Client: One glutamate stands out on this target, a YokE-like PH domain-containing protein from Paenibacillus: it is a lone acidic residue in a strand of mostly hydrophobic neighbours. What does the starting binder do with it? These are the two chains.
Target sequence: MNNLFIPENYADLLRWLKSYNEGNQILQATGLNNFNSEGFLAKMNKAHTGFCFLSLDSKGLMKGEFIINDKPNNCVSLKRINLKDIIGVECNLSNYGRDFIGFQFQKIYYSLSILNNEKLVLISEDYTTDSNQKFMEIGNRLMNSVG
Starting binder sequence: MPRLNRDYLRRILERFFGGDVDPDDFRQLRSRALDVSEEEFEEIPDEAFDEAGVYEIRAKGPRPVRIVVELERDPETGEFPLISRIRVERLPDQ

In silico complex, binder last:
Amino acid sequence: MNNLFIPENYADLLRWLKSYNEGNQILQATGLNNFNSEGFLAKMNKAHTGFCFLSLDSKGLMKGEFIINDKPNNCVSLKRINLKDIIGVECNLSNYGRDFIGFQFQKIYYSLSILNNEKLVLISEDYTTDSNQKFMEIGNRLMNSVG
Amino acid sequence: MPRLNRDYLRRILERFFGGDVDPDDFRQLRSRALDVSEEEFEEIPDEAFDEAGVYEIRAKGPRPVRIVVELERDPETGEFPLISRIRVERLPDQ
Repeated sequence: MNNLFIPENYADLLRWLKSYNEGNQILQATGLNNFNSEGFLAKMNKAHTGFCFLSLDSKGLMKGEFIINDKPNNCVSLKRINLKDIIGVECNLSNYGRDFIGFQFQKIYYSLSILNNEKLVLISEDYTTDSNQKFMEIGNRLMNSVG
Repeated sequence: MPRLNRDYLRRILERFFGGDVDPDDFRQLRSRALDVSEEEFEEIPDEAFDEAGVYEIRAKGPRPVRIVVELERDPETGEFPLISRIRVERLPDQ
């Protein structure tokens, strides 16, 4: 039976990072230990080797992926985006069928336009299983941060 | 399901504007004037939300934005359109 650690909240992520060989260096370099998460999502990655996560506070969005093995040093990616640098957000709610509550059964995309011609796409399937409500709450916060 | 589009659009506008929706900004959703109060918005017939199309709002403020809402009808099942895209873009201020 394979039990993969998936942090349930930001505190779980920090605790895991502090046990991770290079995690304290990541915390110091990114300021993650000063991040007051107001929204957090994590889900097992597609390869079933770790997790993807998304975290939001008043100033920024953090997005990352870690692989979990016997050595907790396999960070695949970690990116922080300041909300002030986001100049556009597009939410895509593709719905080709008749469902009565689209949010629970749709794939939702947030495409972020960031200063210096940077783009980032957030896909609901990477972070949610049953409900897109928390994902959309983060997306709405991103849209509201524009301007 | 035009009532669902109305409820969904209201929730998006309320969350996006933080509950501070300017009625003039809302009127741009269909490229026609919907000069209505909040009470009158609830009285708009569901048929007003039956039409696919692209709707634009220009939100006022110190850093103005353009909001575009697309309603898209499924060609196979398409009794009524559903919201398929919402885009928010910072307007140039310089």

Consultant: That is the target's E90, and the binder's R85 and R87 both form salt bridges with it. They sit on a binder strand whose backbone pairs with the target strand: S84 with L93, I86 with C91, V88 with V89 and R90 with I87. Beside that strand, the binder's V88 rests on the target's M143 and V146, and F16, from the binder's first helix, also covers M143. Nothing here is measured in a laboratory: the structures are predicted, and each edit's effect is called from the prediction model's own confidence in the interface.

Client: Trial 1 makes four edits to the binder: R15K, R85E, R87Q and E89R. Do they confer improved recognition of the target?

Consultant: R85 and R87 hold E90, while R15 only grazes N140 and E89 lies lightly against I87, G88 and V146. No, predicted recognition worsens, by a large margin, and the starting design stays the running best. The model finds no reliable placement for the edited binder. R85E puts a negative charge opposite E90, so repulsion is a likely contributor, but the four edits can't be separated.

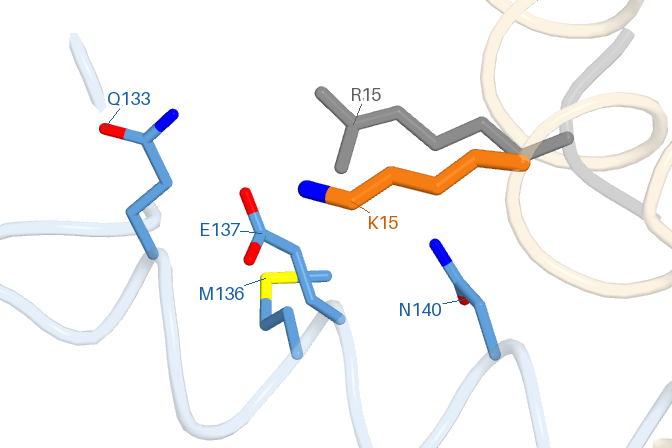
Close-up of R15K, with the variant laid onto the earlier design's pose: old side chain gray, new one orange, and target residues Q133, M136, E137 and N140 blue. Only one of the repeated predictions is pictured each time, with dashes for its possible hydrogen bonds; a bond that most other predictions lack is treated as absent in the text.

Client: Trial 2 has L4P, L82K, S84R and R90L. If you can, please tell me: does the binder become less sticky toward the target?

Consultant: L4 has no steady contact, L82 packs against the target's N95, and S84 pairs with L93 through its backbone. R90 does more: its side chain hydrogen-bonds to the backbone of K84 and I86, and its own backbone pairs with I87. Yes, less sticky, the model predicts, and plainly so; the running best is unchanged. No dependable pose emerges. Leucine can't hydrogen-bond through its side chain as R90 does, which may be part of the loss, though the other three edits share the blame.

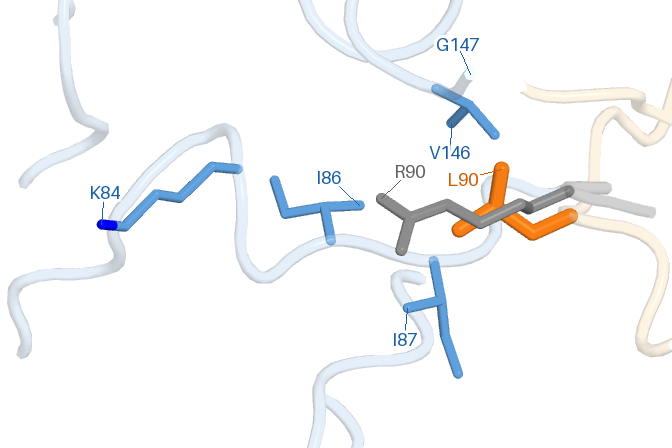
Close-up of R90L with target residues K84, I86, I87, V146 and G147.

Client: Trial 3 combines L82K, R85E, R87E and E89I. Summarise the binding consequence for the target.

Consultant: The old residues are L82, which packs on N95, the two arginines on E90, and E89 with its light touches on I87, G88 and V146. Reduced binding is predicted, and the drop is large, so the running best stands. Again the model can't place the binder with confidence. Two acidic residues now face an acidic one, and charge repulsion is the plainest inference, though L82K and E89I came along too.

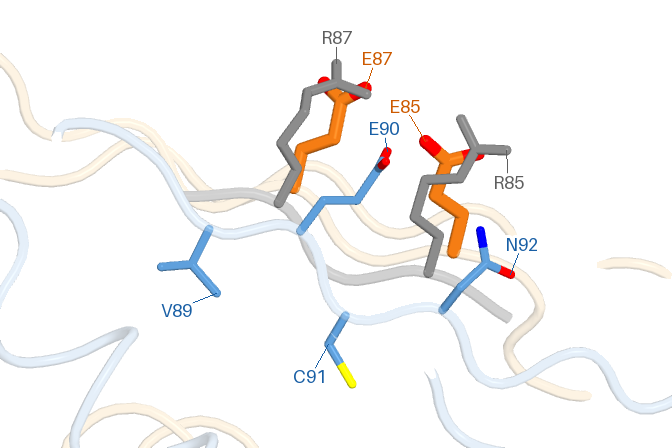
Close-up of R85E and R87E, with the variant laid onto the earlier design's pose, and target residues V89, E90, C91 and N92.

Client: Trial 4 is a quieter pair, V69I and I83V. Hypothetically, would the model expect them to make this binder worse at binding the target or better?

Consultant: V69 has no steady contact with the target, and I83 only skims L93. Better, by a large predicted margin. Both edits are carried forward in a new running best. V83 now packs on L93, and the unedited F16 turns from M143 to L93 as well. Closer cover of that hydrophobic residue may help, but the pair can't be split, and these contacts alone hardly account for so large a gain.

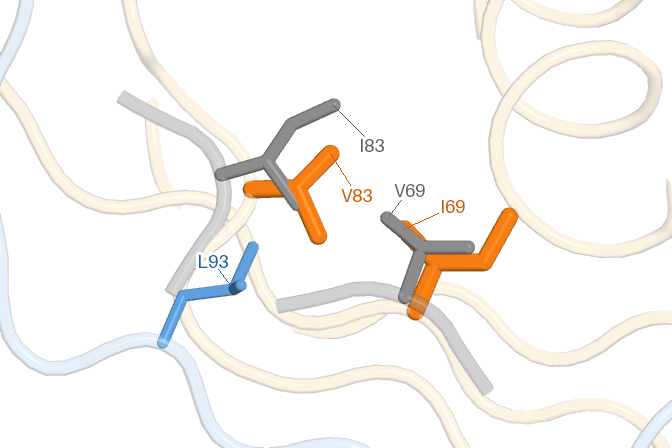
Close-up of I83V and V69I with target residue L93.

Client: Trial 5 adds R27V, R32D, A33G and E43D to that. Weaker or stronger: the binder with these edits?

Consultant: None of the four old residues has a steady contact with the target. Stronger, the model predicts, by a plain margin, and all four join the running best. The new residues don't touch the target either, so the contacts offer no explanation, and no single edit can be credited.

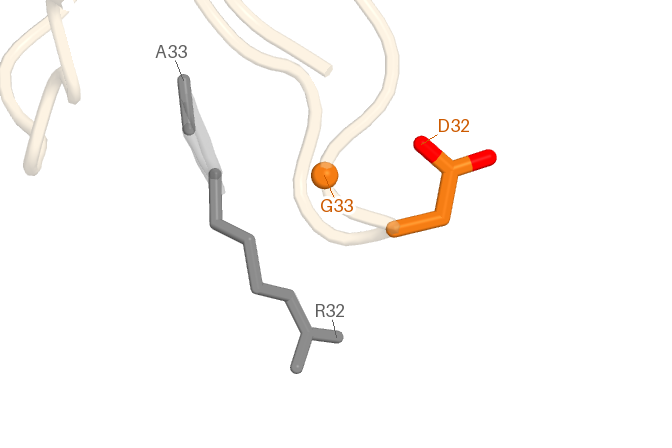
Close-up of A33G and R32D, with the old binder laid onto the new pose; no target residue is close enough to be drawn.

Client: Trial 6 goes to the first helix with F16D and F17L. Is the binder predicted to bind better or worse after these edits?

Consultant: In the running best, F16 packs on the target's C91, L93 and M136. Its neighbour F17 packs on M143 and N144, and its backbone hydrogen-bonds to N144. Worse, apparently: the predicted loss is large, and neither edit is kept. The binder shifts, D16 and R15 each reach N144 only through their backbones, and L17 has no steady contact. A charged aspartate suits a hydrophobic patch poorly, which probably matters here, but F17L may contribute.

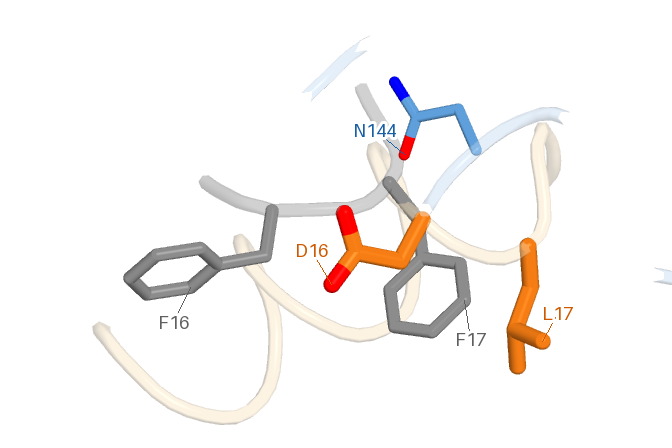
Close-up of F16D and F17L, with the old binder laid onto the new pose, and target residue N144.

Client: Trial 7 spreads wider: F17K, V65Q, L82D and R87D. Do these edits confer improved recognition of the target?

Consultant: All four positions are in contact: F17 with M143 and N144, V65 with V146, L82 with F103, and R87 with E90. No, recognition is predicted to worsen greatly, and the running best holds. The model offers no trustworthy pose. Three hydrophobic side chains become polar or charged, and D87 sets like charge against E90. Either change could hurt, and the trial doesn't say which dominates.

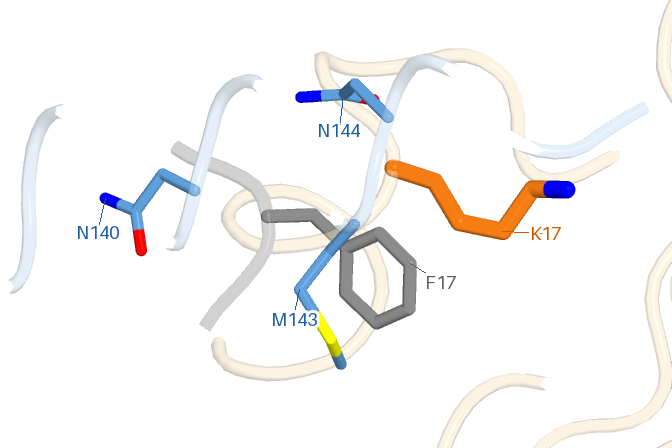
Close-up of F17K, with the variant laid onto the earlier design's pose, and target residues N140, M143 and N144.

Client: Trial 8 keeps an aromatic ring at position 16 but changes a charge elsewhere: F16W and R85M. If you can, please tell me: does the binder become less sticky toward the target?

Consultant: F16 covers C91, L93 and M136, and R85 has its salt bridge with E90. Yes, much less sticky by prediction, and both edits are dropped. The placement is unreliable. Tryptophan is bulkier than phenylalanine and methionine has no charge to offer E90, so either edit could be at fault.

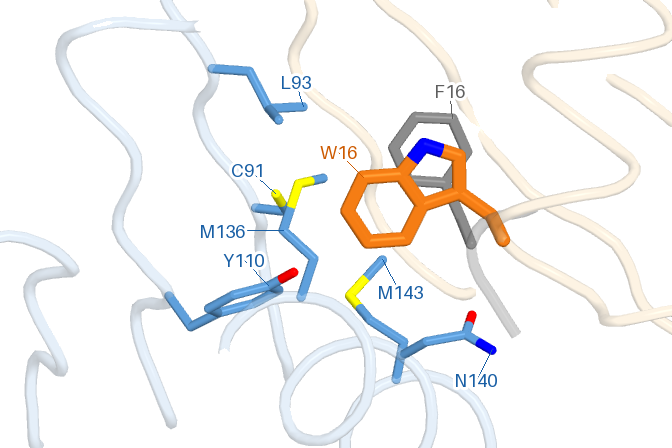
Close-up of F16W with target residues C91, L93, Y110, M136, N140 and M143.

Client: Trial 9 contains I12L, R15D, F17L and E42F. Summarise the binding consequence for the target.

Consultant: I12 and E42 have no steady contact, R15 lightly touches M136 and N140, and F17 holds M143 and N144. Reduced binding is expected, with a large drop, and the running best is unchanged. The binder shifts: D15 has no steady contact, L17 only grazes N144, F16 comes away from C91, and V83 leaves L93. Leucine lacks phenylalanine's aromatic ring, which may weaken the hold at 17, but the edits can't be told apart.

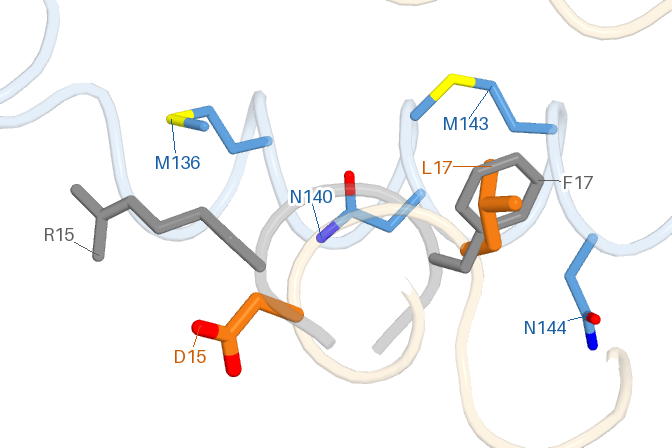
Close-up of F17L and R15D with target residues M136, N140, M143 and N144.

Client: Trial 10 is a single edit, Y8A. Hypothetically, would the model expect it to make this binder worse at binding the target or better?

Consultant: Y8 is on the first helix but has no steady contact with the target. Better, by a plain predicted margin, and Y8A enters the running best. A8 has no steady contact either, and V83 even gives up its packing on L93. The gain belongs to this one edit, but the contacts don't explain it.

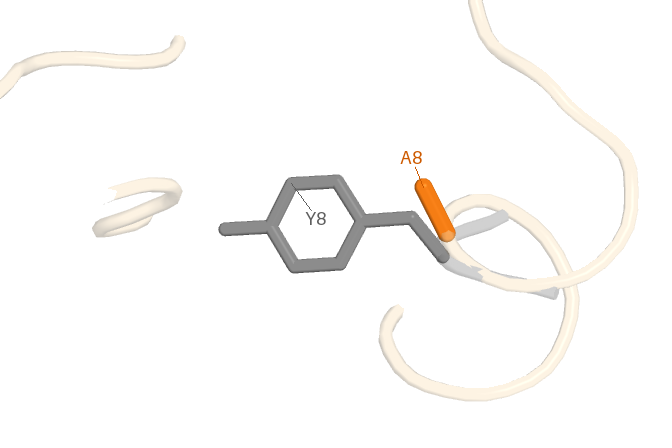
Close-up of Y8A; no target residue is close enough to be drawn.

Client: Trial 11 tries F17R, E76G, T77D and S84M. Weaker or stronger: the binder with these edits?

Consultant: F17 packs on M143 and N144, E76 and T77 brush R98, and S84 pairs with L93 through its backbone. Weaker, by a large predicted margin, so none is kept. The pose shifts and R17 merely grazes N144. F16 trades L93 for M143, while M84 gains contact with S94, and R63 and V83 pick up contacts too. Those additions don't make up for the loss. Swapping a hydrophobic ring for a charged chain at 17 is one plausible cause among four edits.

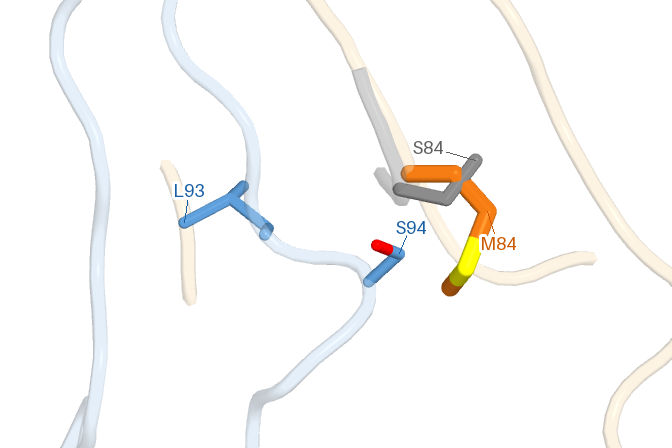
Close-up of S84M with target residues L93 and S94.

Client: Trial 12 mostly exchanges one hydrophobic residue for another: F16W, L82F and I86L, plus E89M. Is the binder predicted to bind better or worse after these edits?

Consultant: F16 sits on C91, L93 and M136, and L82 on Y96. I86 pairs with C91 through its backbone and packs on M143, and E89 makes only light contacts. Worse, apparently, and the predicted loss is large; the running best remains. No firm pose comes out. Being hydrophobic is evidently not enough for this set, and side-chain size or shape may matter, but no one edit can be blamed.

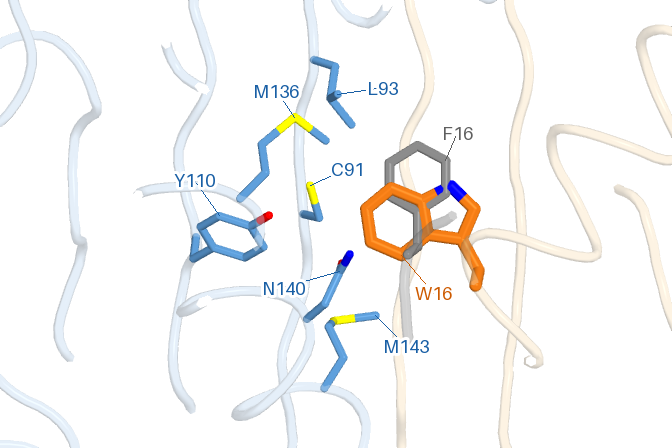
Close-up of F16W with target residues C91, L93, Y110, M136, N140 and M143.

Client: Trial 13 changes position 17 alone, with F17T. Does it confer improved recognition of the target?

Consultant: F17 packs on M143 and N144. No, recognition worsens greatly in the prediction, and F17 stays. The model no longer settles on a pose. With nothing else changed, the loss belongs to this edit: threonine is smaller and has no ring, so it probably can't fill the same space.

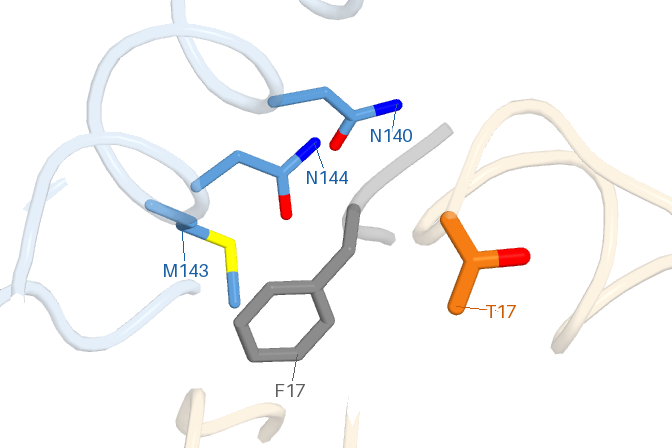
Close-up of F17T with target residues N140, M143 and N144.

Client: Trial 14 pairs F16L with V83Y. If you can, please tell me: does the binder become less sticky toward the target?

Consultant: F16 covers C91, L93 and M136, while V83 lightly touches L93. Yes, far less sticky, the model predicts, and the running best is kept. The pose shifts. L16 still packs on C91 and L93 but loses M136, and Y83 packs on S94. Leucine's smaller side chain may cover less of the patch, though V83Y could be equally responsible.

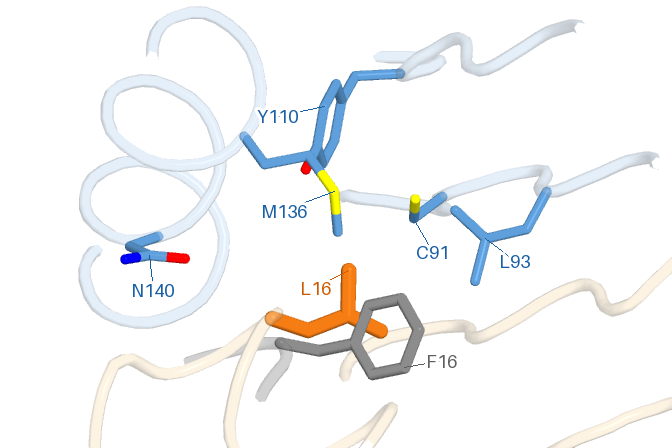
Close-up of F16L with target residues C91, L93, Y110, M136 and N140.

Client: Trial 15 is F16E, by itself. Summarise the binding consequence for the target.

Consultant: The same F16 contacts are at stake: C91, L93 and M136. Reduced binding is predicted, on a large scale, and the edit is rejected. There is no confident placement to read contacts from. Here position 16 is isolated, and the likely reason is a negative charge where the target offers hydrophobic side chains.

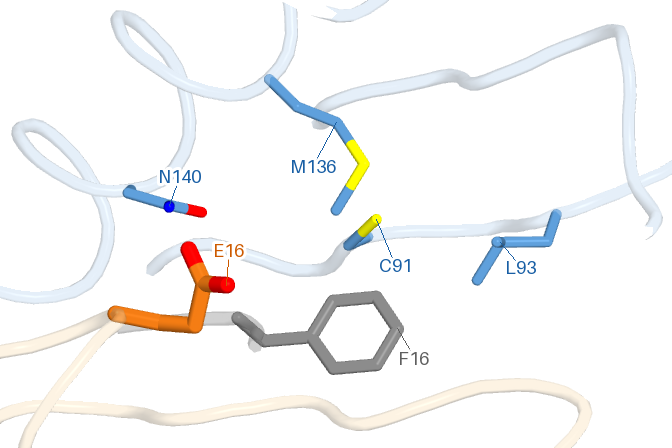
Close-up of F16E, with the variant laid onto the earlier design's pose, and target residues C91, L93, M136 and N140.

Client: Trial 16 is the mild-looking V88I. Hypothetically, would the model expect it to make this binder worse at binding the target or better?

Consultant: V88 pairs with V89 through its backbone and packs on V89, M143 and V146. Worse, by a plain predicted margin, so valine stays. I88 keeps the backbone pairing and its packing on M143 and V146, but not on V89. R63's side chain gains hydrogen bonds to the backbone of N144 and V146, without rescuing the result. The extra bulk of isoleucine may fit less well.

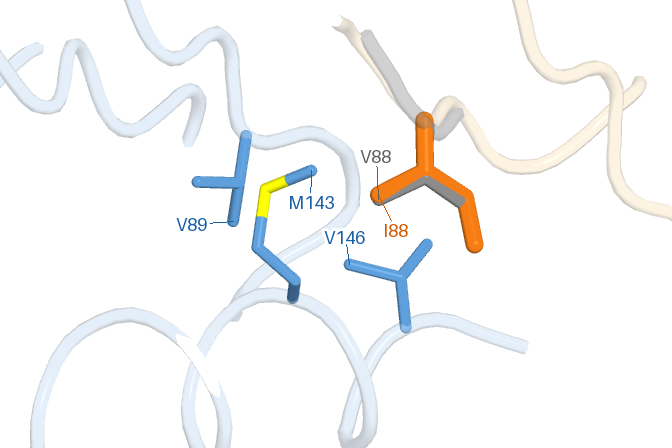
Close-up of V88I with target residues V89, M143 and V146.

Client: Trial 17 is R15M, again alone. Weaker or stronger: the binder with this edit?

Consultant: R15's steady contact is a hydrogen bond from its backbone to N140. Weaker, by a large predicted margin, and R15 is retained. The whole binder shifts. M15 packs on F103, F105 and M136, and the binder's first two residues find new contacts at Y96, G97 and F100, but F17 loses M143. A hydrophobic side chain here may favor a different, poorer arrangement.

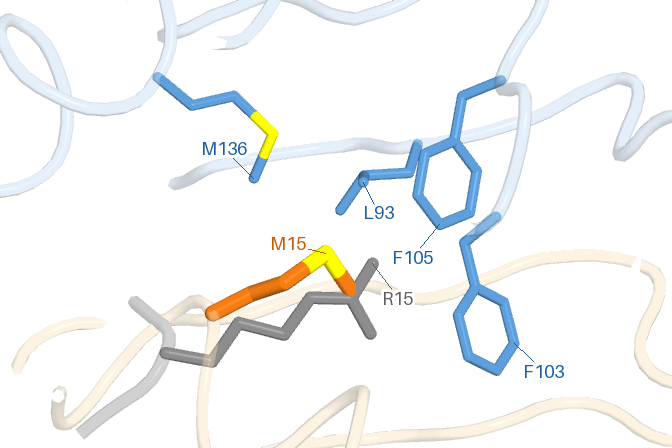
Close-up of R15M with target residues L93, F103, F105 and M136.

Client: Trial 18 is F16D without any companion. Is the binder predicted to bind better or worse after this edit?

Consultant: F16 again packs on C91, L93 and M136. Worse, apparently, with a large predicted loss, and the edit is not kept. The model has no reliable pose for it. As with F16E, a charged side chain in place of a hydrophobic ring is the likely problem.

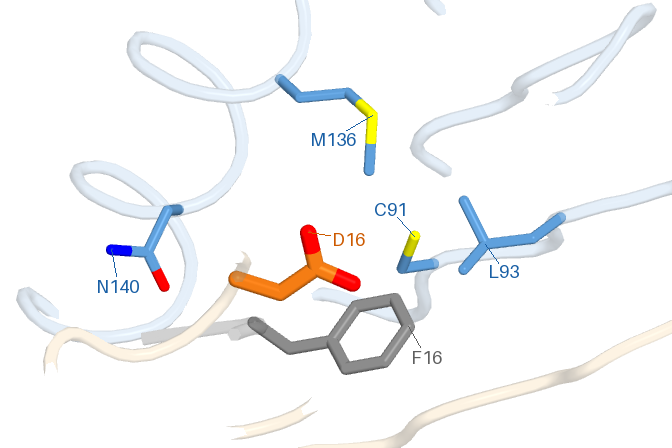
Close-up of F16D with target residues C91, L93, M136 and N140.

Client: Which design is the overall best, then?

Consultant: The one that emerged from trial 10. It carries V69I, I83V, R27V, R32D, A33G, E43D and Y8A, and it is predicted to be far better than the start, with a confident interface.
Final binder sequence: MPRLNRDALRRILERFFGGDVDPDDFVQLRSDGLDVSEEEFEDIPDEAFDEAGVYEIRAKGPRPVRIVIELERDPETGEFPLVSRIRVERLPDQ

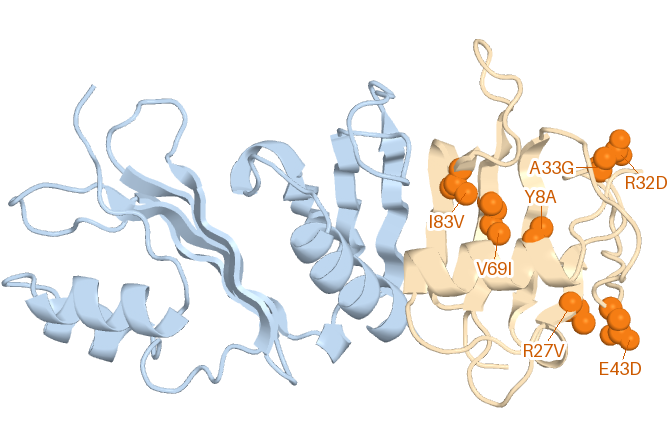
The whole final complex, target pale blue and binder pale orange, with the side chains that differ from the start shown as orange spheres.

Client: What does this target want from a binder?

Consultant: The predictions favor phenylalanine at binder positions 16 and 17. F16 covers C91, L93 and M136; aspartate and glutamate each lose out there as single edits, while tryptophan and leucine were tried only in company. F17 covers M143 and N144; threonine loses out alone, and leucine, lysine and arginine do so alongside other edits.

On the strand, they favor positive charge at 85 and 87, facing E90. Acidic residues there should be avoided, though they were never tried singly. Valine suits 88, where even isoleucine costs something. R90 is worth keeping for its hydrogen bonds to the target's backbone, with the caution that its replacement was tested only in a group. S84 and I86 supply backbone pairing, and their best side chains remain unsettled.

Arginine is favored over methionine at 15, although its steady contact comes from the backbone, so the side chain's role is unclear. Finally, every predicted gain came from edits at residues with little or no contact with the target. The predictions favor leaving the central contacts alone and looking for improvement around them, even where the reason can't yet be seen.